The target is the phage tail fibre protein N-terminal domain-containing protein.

Target sequence: MNEIKEEFKLKGDVQAIIEYDSGEVRVIEFPNTILATGKNAVASCLANQIGDSFNFYISRMIFGDGGTSGGSTKFVNSNRNGLFGVTRASKPVIATIDPNISSQVIFTSVITKEEANGYPLNEMALKMANDDLYSMVTFPDLNKTNSMQITFNWRISIV

Starting binder sequence: DKEKAEKLLAIAKRKQKEAEDAYKELGGDFDFEKDESFSPEDIDGEESRGAVSNYFQLLAIIKALEEWLKENS

A model of the two together, with the target as the first chain:
């Protein structure tokens, strides 16, 4: 198990596309931390019987408001298995295979104009069906309002 | 190293076949060759959701290993 984890390098990149009522569009990008529980999910896919690992898949993207302190983003230790703050949105993902590079999967979720309003979204994670986190990132406050829709594209690459 | 990568590739291909077979034994009709996207929550049953998701995770692993072996042959 640990040897398998060490053979694969996982990378994650997040893109947030903010669409405002005005028609304005902002794009924000940031790298993220692949967590130990995420690396374990990959290793388990190879090592365990299929029935023992069927809940190690990414099912949801979760968002919270505890990712900053004093205007600075909090450091994400790879051994974390939870957001710093309260989960303010939990969205199903759409998994897409990169048509140009099959070694990547893109996970997409949308926070609608009706969701999470009034919260400074500043952390997010990919959550697996077993409730463990695969990856996590903190970022500067995105003050969610009902005038914006945010599409998050989270690319996970095996290199 | 090359020998380790070849062993992992063989394992990944076997596990991918197992995931596909498990899904079909559950009565699933997802077309692995045509569908490029899916939401796990749209698939009925936790075992089916896991099987489809594992198939694609293994595909990504297989492609990464094949690329590595090509570059190091």
């Amino acid at each position: 198990m640990n040897e398998i984890k060490e053979e694969f390098k996982l990378k994650g990149d997040v893109q947030a596309i903010i669409e405002y009522d005005s028609g304005e569009v902002r794009v924000i990008e940031f790298p993220n931390t692949i967590l130990a529980t995420g690396k374990n999910a990959v290793a388990s896919c190879l090592a365990n019987q299929i029935g023992d690992s069927f809940n190690f898949y990414i099912s949801r993207m979760i968002f919270g408001d505890g990712g900053t302190s004093g205007g600075s983003t909090k450091f994400v230790n790879s051994n974390r298995n939870g957001l710093f703050g309260v989960t303010r949105a939990s969205k199903p993902v759409i998994a897409t295979i990169d048509p140009n590079i099959s070694s990547q999967v893109i996970f997409t979720s949308v926070i609608t104009k009706e969701e999470a309003n009034g919260y400074p979204l500043n952390e997010m994670a990919l959550k697996m069906a077993n409730d463990d986190l695969y990856s996590m990132v903190t970022f500067p406050d995105l003050n969610k309002t009902n005038s914006m829709q945010i599409t998050f594209n989270w690319r996970i690459s095996i290199v | 190293d090359k020998e380790k990568a070849e062993k992992l590739l063989a394992i990944a291909k076997r596990k991918q076949k197992e995931a596909e077979d498990a899904y079909k034994e559950l009565g699933g009709d997802f077309d692995f060759e045509k569908d490029e996207s899916f939401s796990p929550e749209d698939i009925d049953g936790e075992e089916s959701r896991g099987a489809v998701s594992n198939y694609f995770q293994l595909l990504a692993i297989i492609k990464a290993l094949e690329e590595w072996l090509k570059e190091n042959s």

Every structure and outcome here is a computed prediction, not a laboratory measurement.

The starting binder is our template, the design to beat. Does changing its isoleucine 61 to glutamate enhance predicted binding? Ile61, in helix 2, nestles among the target's Phe8, Val42, Leu46 and Ile158. No, predicted binding drops sharply. The design cannot be placed reliably on the target, probably because burying a charge among nonpolar side chains is costly.

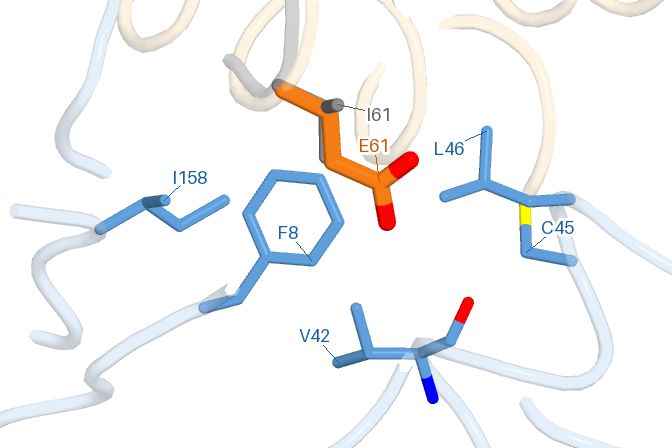
Isoleucine 61 to glutamate, overlaid on the template's pose, with the old side chain gray, the new one orange, and target Phe8, Val42, Leu46 and Ile158 blue. Each close-up shows one of several predicted models, with close polar atoms joined by dashes; the text counts only contacts that most of the models share.

Would changing glutamate 41 to tryptophan strengthen the binder's modelled grip? This loop residue forms a salt bridge with target Arg60 and touches Pro92. No, the modelled grip weakens. No dependable pose emerges, perhaps because the bulky, neutral ring cannot replace the charge pairing.

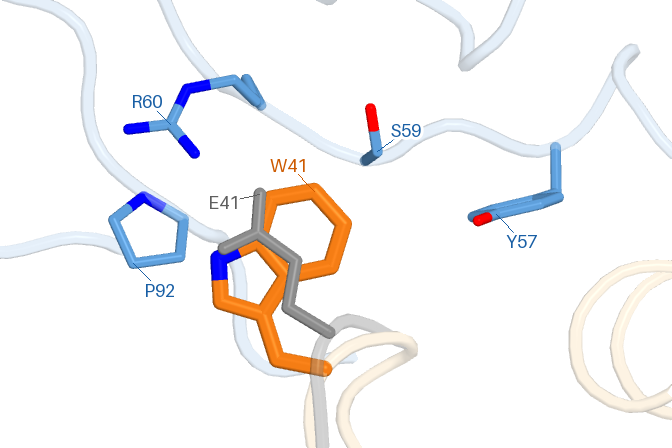
Glutamate 41 to tryptophan, near target Arg60 and Pro92.

Would swapping the template for a design with lysine 63 changed to isoleucine improve our hit? Lys63, in helix 2, lies against target Ser102 and Ser103. No, it is a predicted setback. The binder's placement becomes uncertain; these polar serines may suit flexible lysine better than a branched hydrocarbon.

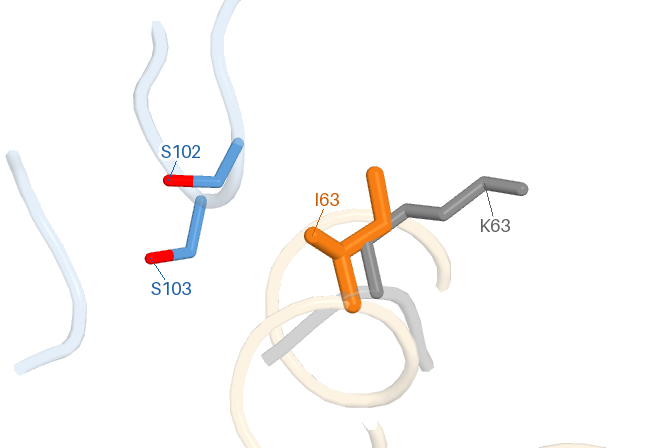
Lysine 63 to isoleucine, beside target Ser102 and Ser103.

Where does changing glutamate 36 to leucine land relative to the template? This loop residue shares a backbone hydrogen bond with target Ile97. The design is predicted to land above it, and becomes the template. Leu36 keeps that bond and reaches target Pro99, while binder Ser37 gains a hydrogen bond to target Thr96. Proline's nonpolar ring is probably a better partner for leucine than for a carboxylate.

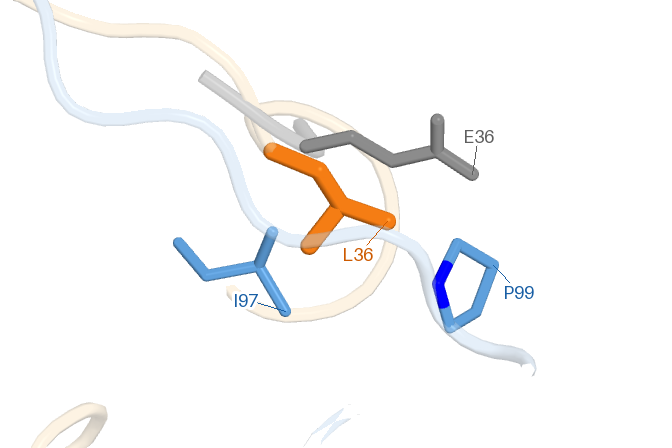
Glutamate 36 to leucine, with target Ile97 and Pro99.

If built, would a design changing alanine 60 to valine beat the template? Ala60, in helix 2, rests on target Ser103 and Ile158. Probably not; it is expected to fall short. Val60 keeps both partners and adds target Gln104, so the contacts do not explain the loss. Valine's branching next to the backbone may suit the helix poorly.

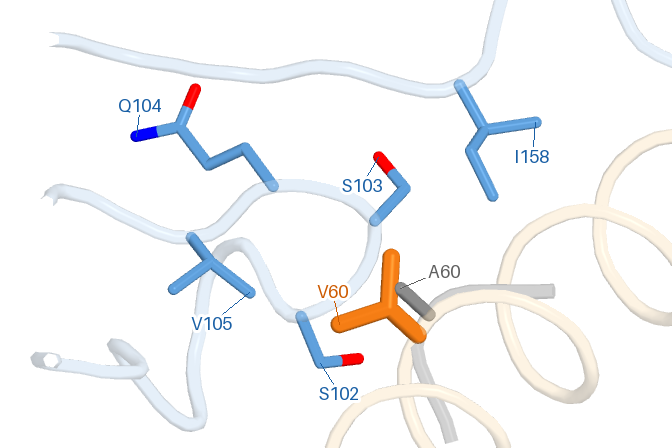
Alanine 60 to valine, near target Ser103, Gln104 and Ile158.

Does changing glutamate 46 to arginine enhance computed binding? Glu46, in helix 2, hydrogen-bonds to target Tyr57. No, computed binding falls. Arg46 only grazes target Phe54, Asn55 and Tyr57, and binder Lys4 loses its salt bridge to target Glu7. Arginine cannot accept a hydrogen bond as a carboxylate does, which may explain the decline.

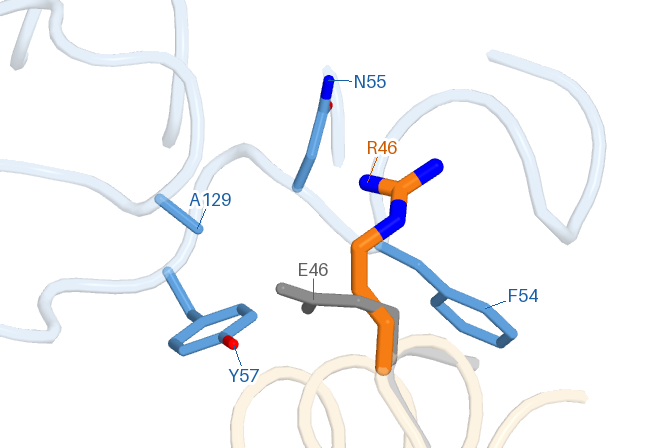
Glutamate 46 to arginine, with target Phe54, Asn55 and Tyr57.

Would changing glutamine 57 to threonine strengthen the predicted grip? Binder Gln57, in helix 2, meets target Val42 and Cys45. Yes, the predicted grip tightens, and Thr57 joins Leu36 in the template. Threonine keeps the same partners, while binder Pro40 gains contact with target Val93. A compact side chain bearing a methyl group may fit this nonpolar patch better.

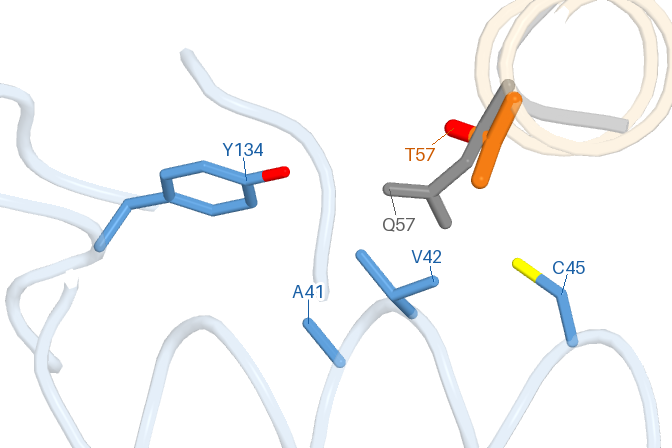
Glutamine 57 to threonine, beside target Val42 and Cys45.

Would we improve our hit by changing leucine 36 to isoleucine? In the template's loop, Leu36 now packs against both Ile97 and Pro99 of the target. No, the prediction is a major setback. Ile36 retains the backbone hydrogen bond but loses that packing. The two residues are isomers, so shape seems to matter here beyond hydrophobicity.

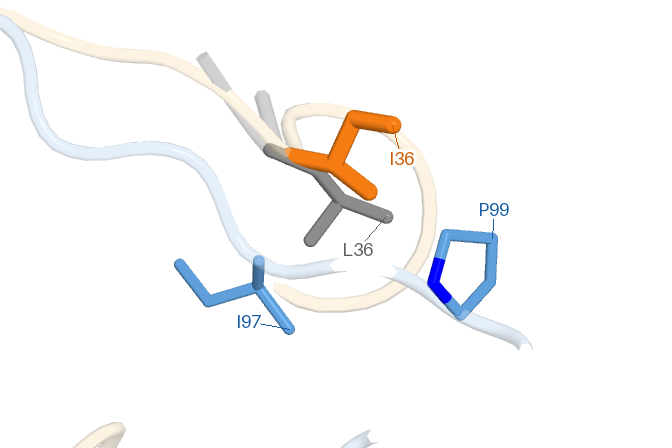
Leucine 36 to isoleucine, with target Ile97 and Pro99.

Where does changing phenylalanine 56 to isoleucine land? Phe56, in helix 2, leans on target Ile97. The design is predicted to land far below the template. Ile56 touches target Ile97 and Val105, but binder Thr57 parts from target Val42, and binder Leu59 from target Ser102. Replacing the flat ring may disturb how the helix sits.

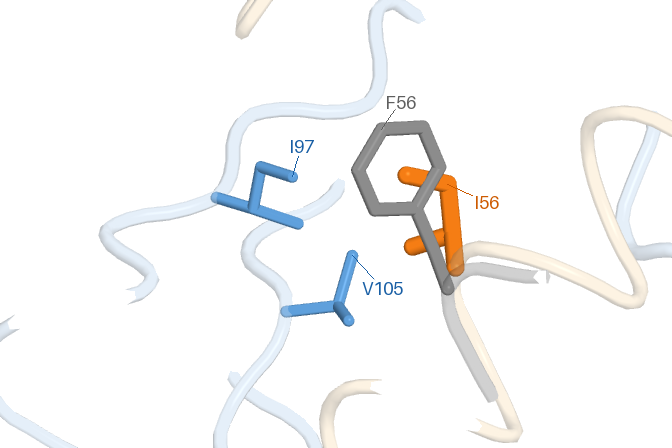
Phenylalanine 56 to isoleucine, near target Ile97 and Val105.

Assuming it were built, would a design changing arginine 49 to histidine beat the template? Arg49, in helix 2, lies against target Tyr57. Probably not; it is expected to fall far short. His49 touches and hydrogen-bonds to that tyrosine, but binder Glu46 loses its own bond and packing there. The new bond may displace a more valuable arrangement.

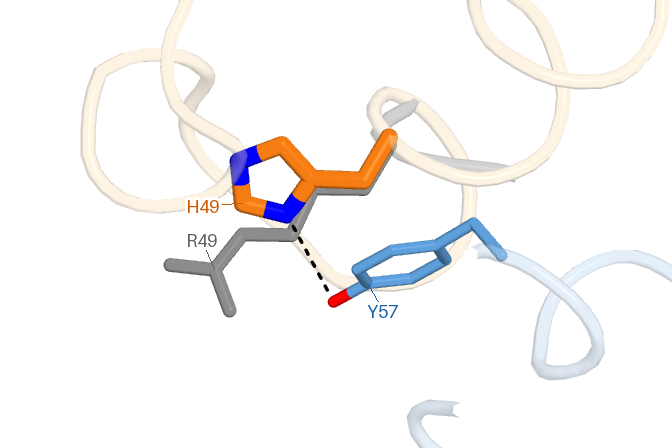
Arginine 49 to histidine, beside target Tyr57.

Does changing leucine 59 to tyrosine enhance modelled binding? Leu59, in helix 2, contacts target Ser102. No, modelled binding is reduced. Tyr59 adds contact with target Ile97, but binder Ser37 loses its hydrogen bond to target Thr96, and packing on target Val93 and Val42 disappears. The larger ring may nudge the binder out of position.

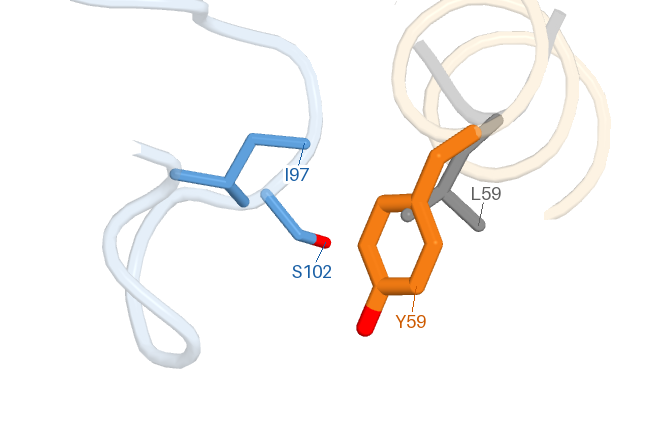
Leucine 59 to tyrosine, with target Ile97 and Ser102.

Would changing alanine 64 to histidine strengthen the computed grip? Ala64, in helix 2, touches target Ile158. Yes, the computed grip is stronger, and His64 enters the template. It reaches target Val159 as well as Ile158. Covering more of this strand apparently outweighs the contacts lost between binder Ala60 and target Ile158, and binder Leu65 and target Phe8.

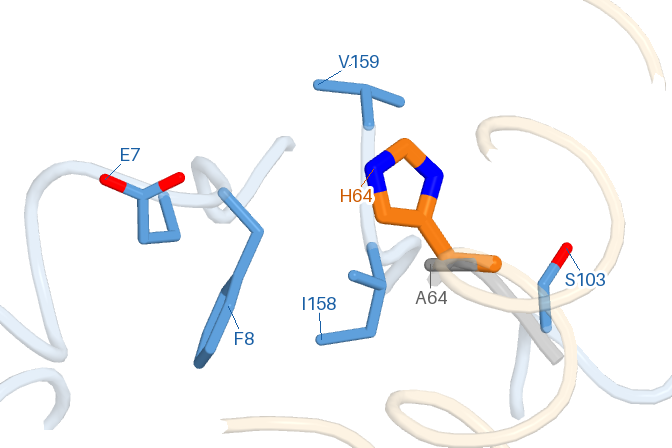
Alanine 64 to histidine, near target Phe8, Ile158 and Val159.

Would trading the template for a design with histidine 64 changed to asparagine improve our hit? The histidine spans target Ile158 and Val159. No, a setback is predicted. Asn64 keeps only Ile158, although binder Ala60 and Leu65 regain their contacts. This resembles the alanine arrangement, suggesting that the ring's reach to Val159 matters.

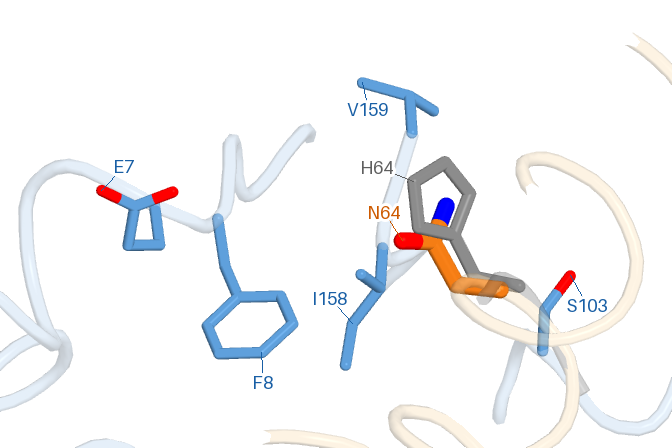
Histidine 64 to asparagine, near target Phe8, Ile158 and Val159.

Where does changing lysine 4 to alanine land? In the current template, this helix 1 residue touches target Glu7 without forming a salt bridge. The prediction is on par, so the template keeps lysine. Ala4 still touches Glu7, suggesting that the positive charge adds little here.

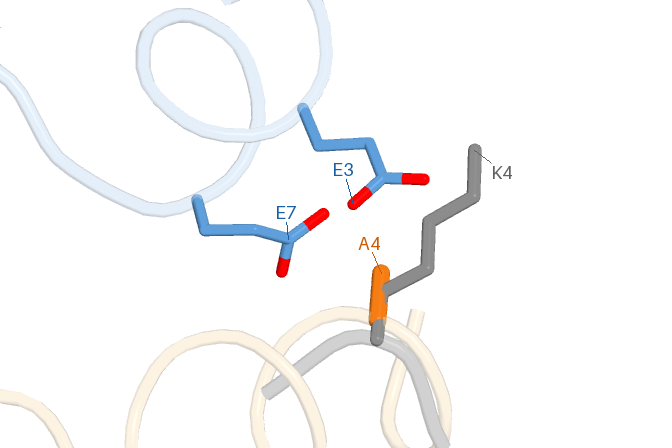
Lysine 4 to alanine, with target Glu3 and Glu7.

If made, would a design changing alanine 22 to serine beat the template? Ala22, in helix 1, just brushes target Ile50 and Phe54. Probably not; they are expected to be even, and alanine stays. Ser22 is similarly peripheral, so its hydroxyl likely has little to engage.

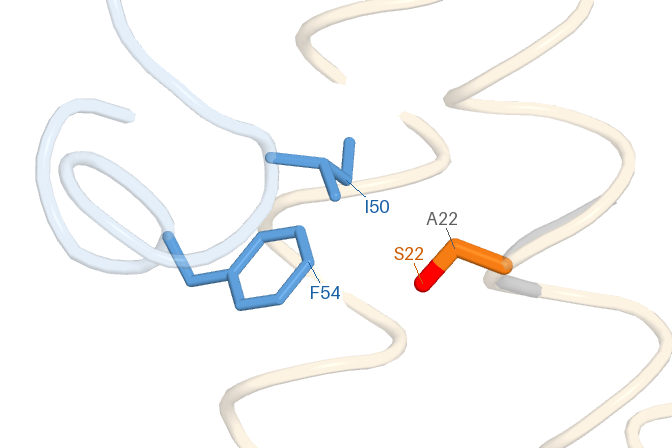
Alanine 22 to serine, near target Ile50 and Phe54.

Does changing leucine 36 to methionine enhance predicted binding? The loop's leucine rests on target Ile97 and Pro99. No, predicted binding falls steeply. Met36 keeps the backbone bond and packing with Ile97 but misses Pro99, as glutamate and isoleucine do. Leucine's forked tip probably fits that proline best.

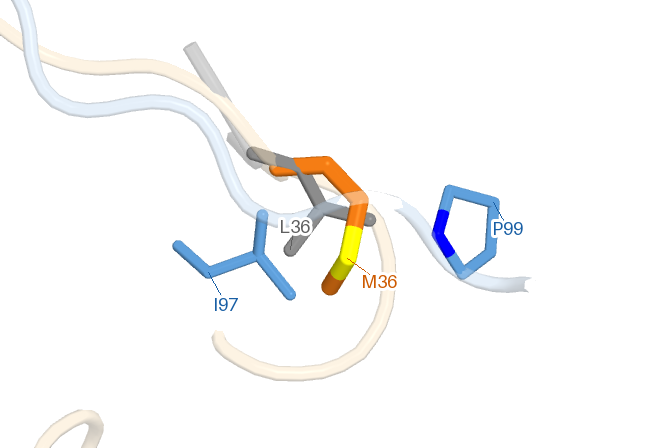
Leucine 36 to methionine, with target Ile97 and Pro99.

The best design overall combines glutamate 36 to leucine, glutamine 57 to threonine and alanine 64 to histidine. It is predicted to be far better than the starting binder, with a confidently modelled interface.

Its sequence: DKEKAEKLLAIAKRKQKEAEDAYKELGGDFDFEKDLSFSPEDIDGEESRGAVSNYFTLLAIIKHLEEWLKENS

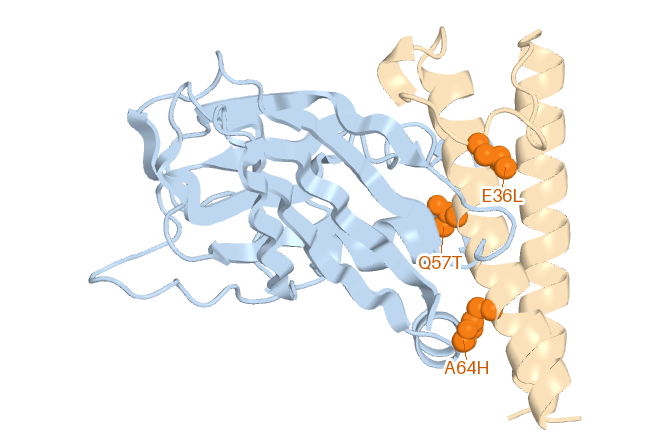
The whole final complex, with the target pale blue, the binder pale orange and the side chains that differ from the start as orange spheres.

For this target, the predictions favor a binder with a well-fitted helix and an adjoining loop. In helix 2, they favor nonpolar Ile61 against target Phe8, Leu46 and Ile158, compact Thr57 against Val42 and Cys45, aromatic Phe56 against Ile97, and a histidine at 64 that reaches Val159. Binder position 60 does better small, 59 as leucine, and 63 as lysine beside the target's serines. Binder Glu46 and Arg49 are worth keeping together around target Tyr57.

In the loop, the favored design makes backbone hydrogen bonds to target Ala95 and Ile97, with leucine at 36 to meet target Pro99 and an acidic residue at 41 to pair with target Arg60. Binder positions 4 and 22 tolerate the edits tried. The predictions argue against burying a charge at 61, adding bulk at 59 or 60, treating hydrophobic residues as interchangeable at 36 or 56, and gaining a contact at the expense of the existing hydrogen bonds to target Tyr57 and Thr96.